Researcher: How does a nanobody grip a surface where a few greasy strand residues lie among charged side chains and exposed backbone? That is the problem at this site on ferredoxin from Prochlorococcus.

The target sequence is: MSEYNIKVELEKKTYVFLCPEDQDIISAAKANGIDLPSSCCSGVCTSCASMVIDGSVEQEDAMGLNDDLKEKGFALLCVAYPKSDLHIIIGDEVEDNLYNNQFGKYQI

The starting nanobody is: QWQLVESGGGLVQAGGSLRLSCTASGFTFSIASMGWYRQTAGNEREWVAFILGNGFTIYADSVKGRFTISRDNAKNTVYLQMNSLKPEDTAVYYCATTRLDRGVFVFYWGQGTPVTVSS

Predicted complex (target, then binder):
């Protein structure tokens, strides 16, 4: 079972921790004493939204992201699993941009 | 097949400017995320800038205010305008794009264009 180095930029801080390939990034961060933004932890809300700027992820259970958003680099870290070392950006600009890209997600 | 071709690298004195270009083919460029990365000998690749199809941009702290990423969707080209260059900006610069391959988010890389900033 592989473990990968995860680098997360949150605001003006950088966090580095190991994440097993079969563990979501929020849980791995918490296991290392790092509380990243999250709410539902089920892949339907955007509080754990991030931008993957280097590396590979799998997030089949990210119900709040369609494939177009995933392909652009958005990830919901509570259901995202690393396939390589990762460099990830979190923050209000990322969440705001995801929200703006999700106009077509309002099914009502 | 996907193809990314970088150009515009070269030798420049500190304080100078260069504009890198990356021309893409083999995918729908207008919706693709694009990025610039750099690598010095013996070191891992370093992220520089990233741009989404809608024009949203993110920069590494080391280049904020000096570098600008932009895109021209009509020409399938992404640019990196590098101003106020420093010797530590010396590296091979790579263009990259992203895609979803069988459910897995992955990066694809160009061949690179070398930039040397002399002091």
């Amino acid at each position: 079972m592989s473990e990968y180095n995860i680098k997360v930029e949150l605001e003006k801080k950088t966090y580095v921790f190991l994440c097993p390939e079969d563990q979501d990034i929020i849980s791995a961060a918490k296991a290392n004493g790092i509380d990243l933004p999250s709410s539902c932890c089920s892949g339907v809300c955007t509080s754990c939204a991030s931008m993957v700027i280097d590396g590979s992820v799998e997030q089949e259970d990210a119900m709040g992201l369609n494939d177009d958003l995933k392909e652009k680099g958005f990830a919901l870290l509570c259901v995202a699993y690393p396939k390589s070392d990762l460099h990830i950006i979190i923050g209000d600009e990322v969440e705001d941009n995801l929200y703006n890209n999700q106009f077509g997600k309002y099914q009502i | 097949q996907w193809q990314l071709v970088e150009s515009g690298g070269g030798l420049v004195q500190a304080g100078g400017s260069l504009r890198l270009s990356c021309t893409a083919s083999g995918f729908t460029f207008s919706i693709a995320s694009m990025g610039w990365y750099r690598q010095t000998a013996g070191n891992e690749r370093e992220w520089v800038a990233f741009i989404l199809g809608n024009g949203f941009t993110i920069y590494a702290d080391s280049v904020k205010g000096r570098f600008t990423i932009s895109r021209d969707n009509a020409k399938n080209t992404v640019y990196l305008q590098m101003n106020s260059l420093k010797p530590e900006d010396t590296a091979v610069y790579y263009c990259a794009t992203t895609r979803l391959d069988r459910g897995v988010f992955v990066f694809y890389w160009g061949q690179g264009t070398p930039v040397t900033v002399s002091s």

Modeller: Every outcome here is a prediction, drawn from structures of the complex that are themselves computed rather than measured. Numbering runs sequentially along each chain, without an antibody scheme. Each mutant is compared with the baseline, meaning the best design so far.

Researcher: What does F105R do in the binder's CDR3?

Modeller: It is predicted to impair binding severely. Phenylalanine lies against target V52, V57, E71 and G73, while its backbone hydrogen-bonds to S56 and V57. The mutant cannot be placed reliably, so I can only infer that a charged group suits this partly greasy spot poorly.

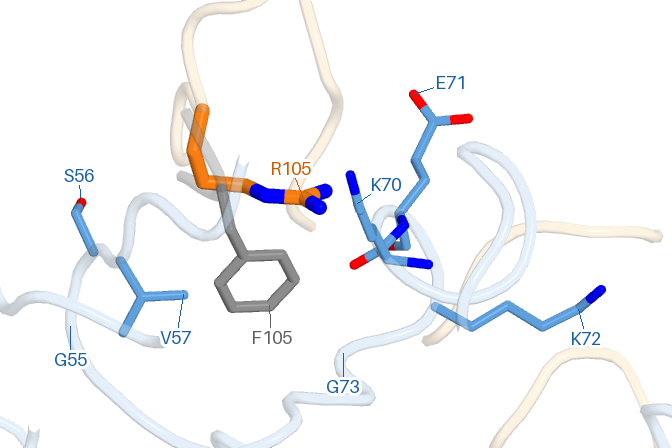
F105R overlaid on the baseline pose near target V57, E71 and G73, with the old side chain gray, the new one orange and target residues blue. Only one of the repeated predictions is pictured each time, with dashes for its possible hydrogen bonds; the text follows the consensus of the predictions, so the two can differ.

Researcher: And F56T, in CDR2?

Modeller: That mutant is far inferior by the score. The baseline's ring rests on target helix residues E93 and N97. No dependable pose emerges with threonine, which may be too short to cover them.

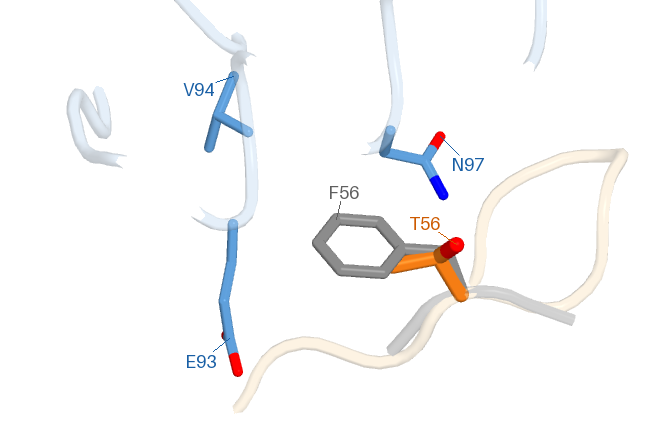
F56T overlaid on the baseline pose, beside target E93, V94 and N97.

Researcher: How does S33D fare in CDR1?

Modeller: It is computed to be strongly unfavorable. Serine touches target K72 and hydrogen-bonds to its backbone. Aspartate cannot donate such a bond, a plausible cause, although the mutant's own contacts are uncertain.

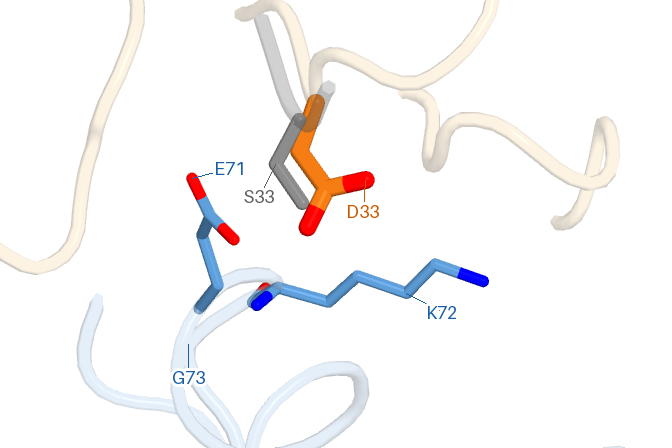
S33D beside target E71, K72 and G73.

Researcher: What about I31R, L52Y and R99P together, one in each CDR?

Modeller: They are predicted to diminish binding greatly. Binder L52 sits against target M51 and F74, whereas I31 and R99 only graze target K72 and E71, respectively. Tyrosine might crowd the hydrophobic patch, or proline distort CDR3, but the modelled complex is unreliable and no change is isolated.

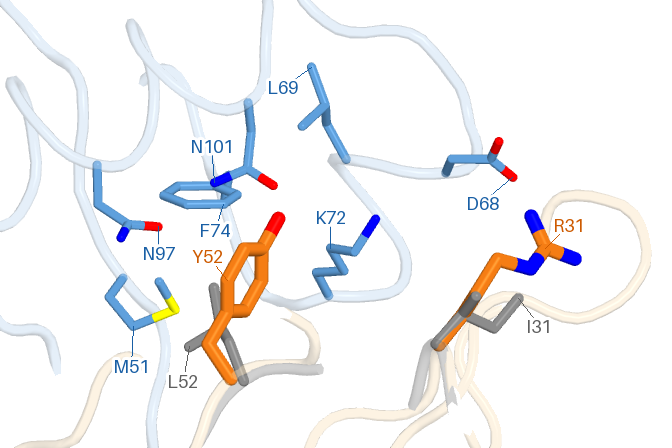
L52Y and I31R overlaid on the baseline pose, near target M51, K72 and F74.

Researcher: What happens with F107L in CDR3?

Modeller: By the score, it is far inferior. Phenylalanine covers target strand residues I53 and D54, and the leucine mutant has no trustworthy pose. Hydrophobicity alone seems insufficient here, so the broad ring may matter. The starting design remains the baseline.

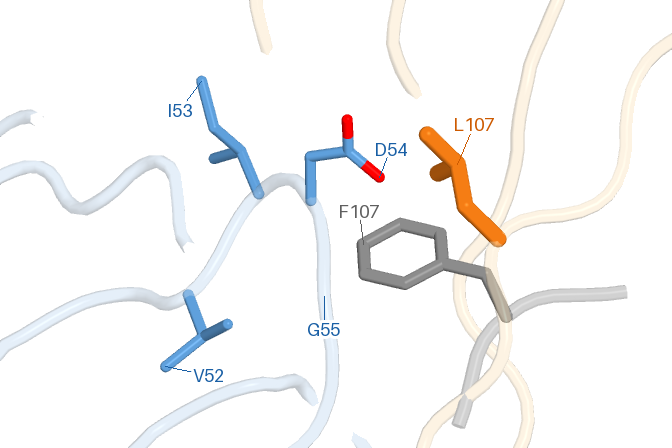
F107L beside target V52, I53, D54 and G55.

Researcher: And F105L?

Modeller: This change is predicted to improve binding, and it enters the baseline. Leucine keeps the contacts with target V52, V57, E71 and G73, along with the backbone bonds to S56 and V57. Elsewhere, the backbone of binder I31 gains a hydrogen bond to target K72, and binder V104 meets target E58 and K83. The benefit may come from how the surrounding loops settle.

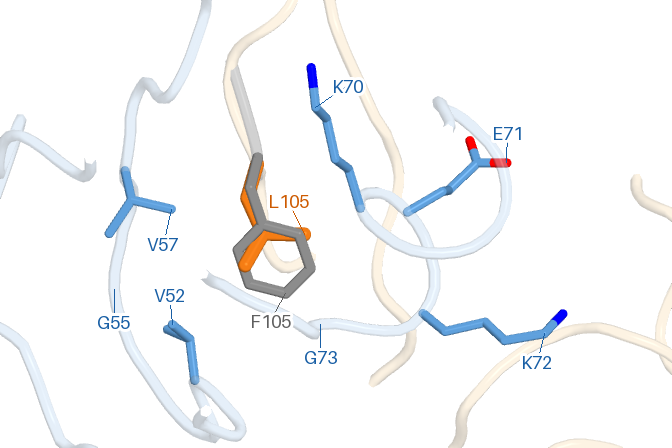
F105L among target V52, V57, E71 and G73.

Researcher: What does R99Q do in CDR3?

Modeller: It is computed to be unfavorable. In this baseline, arginine forms a salt bridge with target E71. Glutamine hardly reaches that residue, and the bond from binder I31 to target K72 disappears. Removing positive charge near a carboxylate is a likely cost.

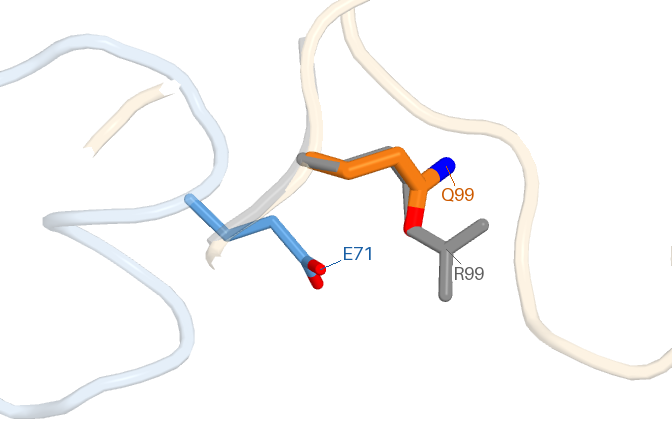
R99Q beside target E71.

Researcher: Suppose R99Q comes with N54D and F56L in CDR2.

Modeller: That combination is predicted to impair binding greatly. Binder D54 hydrogen-bonds to target N101, which asparagine only brushes, but L56 keeps just target N97 and gives up E93. Glutamine again forfeits the salt bridge, and the I31 bond goes too. The drop exceeds that for R99Q alone, perhaps through reduced helix coverage, though the CDR2 changes are not separated.

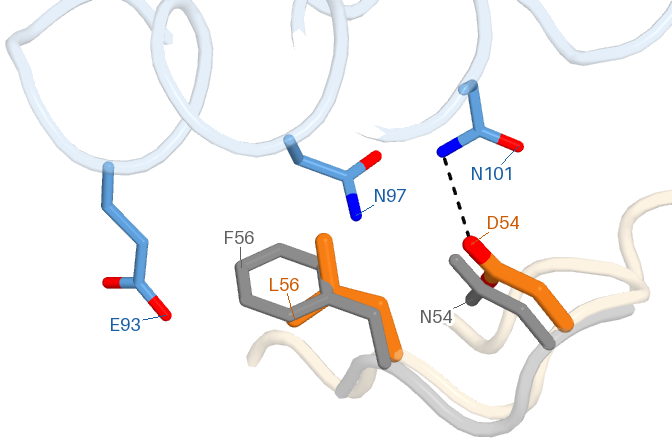
F56L and N54D near target E93, N97 and N101.

Researcher: How about T98Q, L105F and F107M, all in CDR3?

Modeller: The mutant is far inferior by the score. In the baseline, T98 hydrogen-bonds to the backbone of target E71, L105 lies by target V52 and V57, and F107 spans target V52 through G55. The new contacts cannot be assigned with confidence. L105F reverses a favorable change, but its share of the loss is unknown.

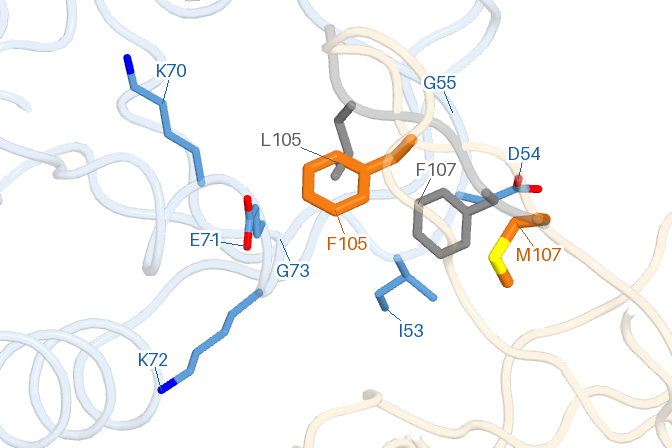
L105F and F107M near target I53, D54, E71 and G73.

Researcher: What about F50M in CDR2?

Modeller: It is predicted to diminish binding. Both side chains touch target M51 and I53, so the contacts do not explain the difference. A rigid ring may cover that patch better than a flexible chain.

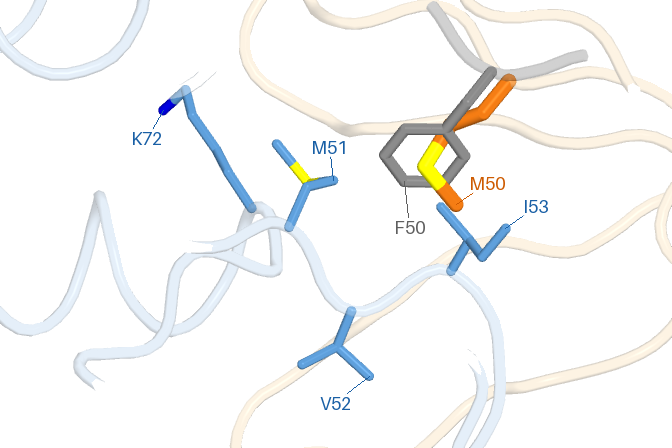
F50M beside target M51 and I53.

Researcher: And F56T, L105S and F107N together?

Modeller: They are computed to be highly unfavorable. The baseline side chains cover target E93 and N97, the area around V57, and the I53 strand, respectively. All become smaller and polar, which probably strips away packing, and no convincing bound arrangement emerges.

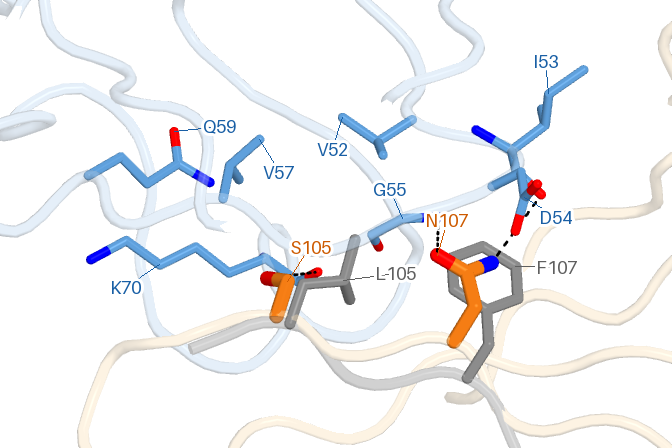
L105S and F107N near target V52, I53, D54 and V57.

Researcher: What does G53D do in CDR2?

Modeller: It is predicted to boost binding and joins F105L in the baseline. Glycine makes no lasting contact, whereas aspartate lies against target K72 and forms a salt bridge with it. The gain plausibly comes from giving that lysine an oppositely charged partner.

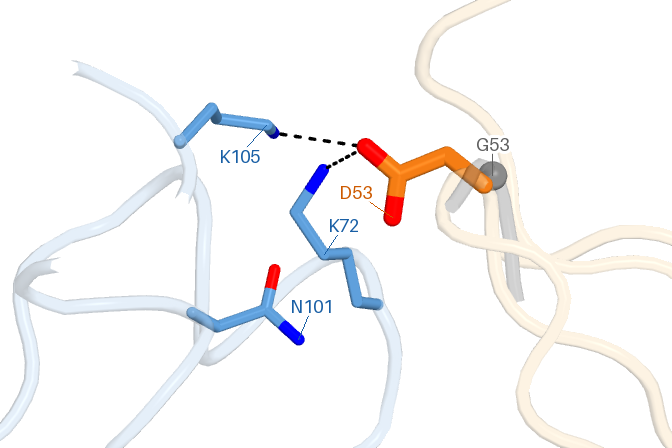
G53D near target K72, N101 and K105.

Researcher: How do S33Q in CDR1 and R99K and V106T in CDR3 fare?

Modeller: Together they are inferior by the score. Binder Q33 still touches target K72 but lacks serine's bond to its backbone. K99 only grazes target E71, losing the salt bridge, and binder position 106 stays marginal to target S56. Binder I58 also leaves target M51. The missing backbone bond may matter, but this mutant cannot apportion the loss.

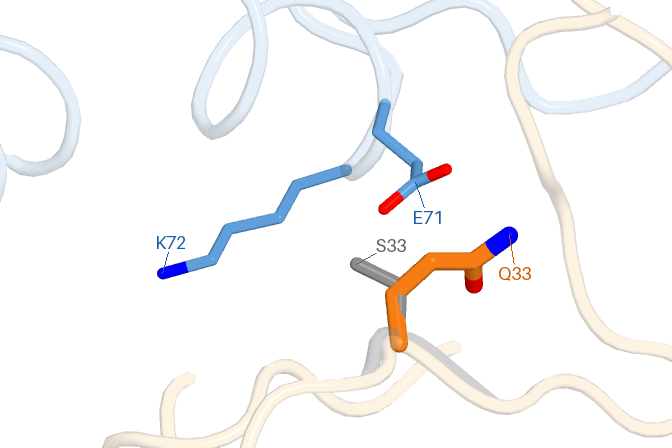
S33Q beside target E71 and K72.

Researcher: What about N54D, F56W and I58L, all in CDR2?

Modeller: This mutant is superior by the score, and all three changes carry forward. Binder D54 hydrogen-bonds to target N97, N101 and Q102, where asparagine makes only glancing contact. Tryptophan retains target E93 and N97 and adds V94. Binder L58 keeps target M51 but loses I89, while binder D53 gains a bond to target Q102. Fuller engagement of the helix probably helps, though no single change can claim the credit.

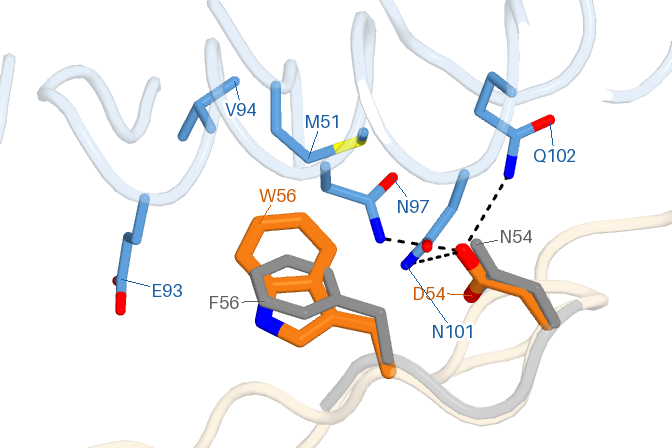
F56W and N54D near target E93, V94, N97, N101 and Q102.

Researcher: And T98D in CDR3?

Modeller: It is predicted to impair binding. Threonine's hydrogen bond to the backbone of target E71 gives way to one between aspartate and the backbone of G73. Binder L105 loses contact with G73, although binder W109 now meets target D54. A charge so close to the target backbone may be costly to bury.

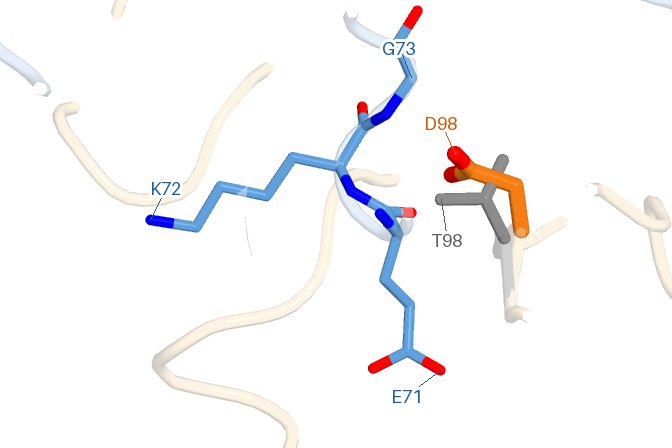
T98D beside target E71, K72 and G73.

Researcher: What happens with L105Y?

Modeller: Predicted binding is about the same, so leucine stays. Tyrosine preserves leucine's contacts and adds a hydrogen bond to the backbone of target V52. Meanwhile, binder V104 loses target E58 and K83, and binder F107 loses V52. The gain and losses may cancel, which suggests that a ring can be accommodated here.

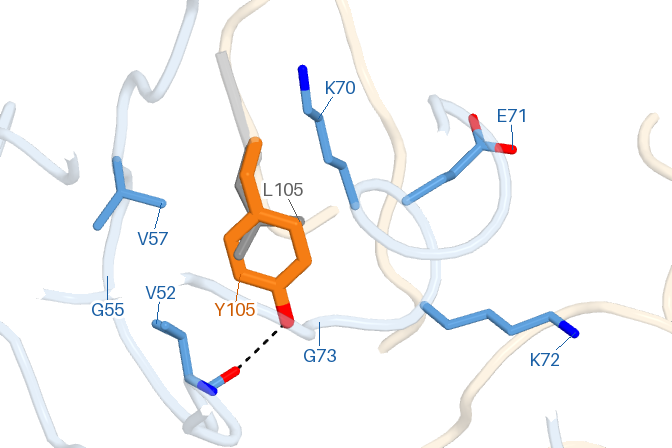
L105Y among target V52, V57, E71 and G73.

Researcher: How about F50K and W56V in CDR2, with F107W in CDR3?

Modeller: That set is computed to be very unfavorable. Lysine keeps target M51 and bonds to the backbone of K72, but abandons I53. Valine retains only N97 on the target helix. W107 covers target I53 and D54 and bonds to the backbone of G55, losing V52. Binder L58 gains target E93, yet S33 loses its bond to target K72, and binder D53 its packing there and its bond to Q102. Lost hydrophobic coverage may outweigh the new bonds, though the changes are confounded.

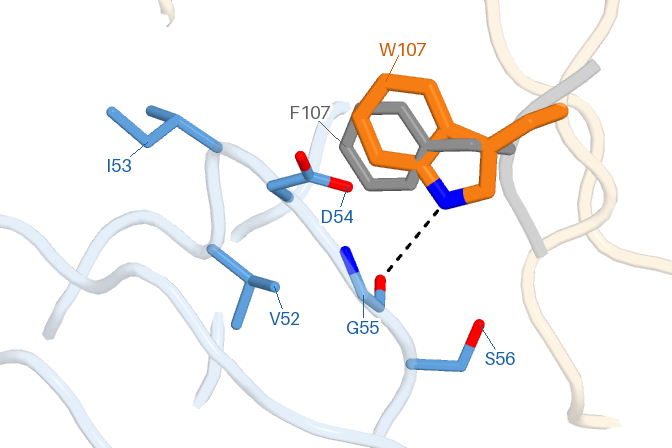
F107W beside target V52, I53, D54 and G55.

Researcher: And R99K by itself?

Modeller: It is essentially level by the score, and arginine stays. Lysine scarcely contacts target E71, so the salt bridge appears dispensable. Since glutamine is unfavorable in an earlier baseline, positive charge nearby may be what counts. This also points toward S33Q or V106T as the liability when they accompany R99K.

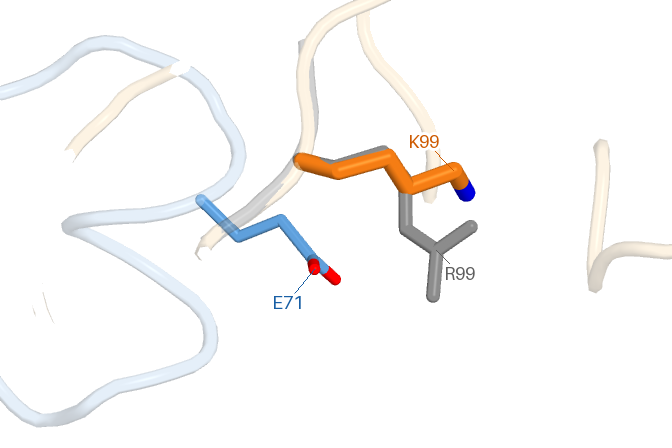
R99K beside target E71.

Researcher: Which design is best overall?

Modeller: The one carrying G53D, N54D, F56W, I58L and F105L. It is far superior to the start by the score, and its interface is predicted with confidence.

Its sequence is: QWQLVESGGGLVQAGGSLRLSCTASGFTFSIASMGWYRQTAGNEREWVAFILDDGWTLYADSVKGRFTISRDNAKNTVYLQMNSLKPEDTAVYYCATTRLDRGVLVFYWGQGTPVTVSS

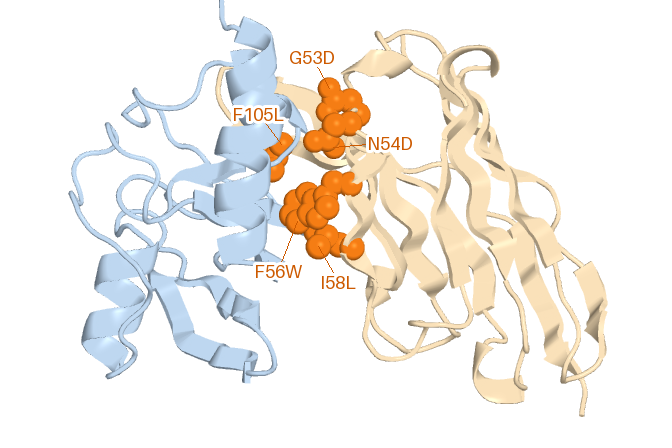
The whole final complex, with the target pale blue, the binder pale orange and side chains that differ from the start as orange spheres.

Researcher: What does this target want from a binder?

Modeller: The predictions favor a hydrophobic center over the target strands. Binder F50 and F107 supply rings around target M51 and I53, supported by L52 and the framework's Y37 and W47. At binder position 105, leucine or tyrosine suits the space while the backbone pairs with target V57.

Around that center, they favor aspartate at binder position 53, facing target K72 and K105, and binder D54, W56 and L58 as a set, with the first two along the target's N97 helix. Small hydroxyl side chains at binder positions 33 and 98 bond to the target backbone, and either arginine or lysine serves at 99.

They disfavor aspartate at 33 or 98, arginine at 105, glutamine at 99, and giving up the aromatic rings at 50, 56 or 107.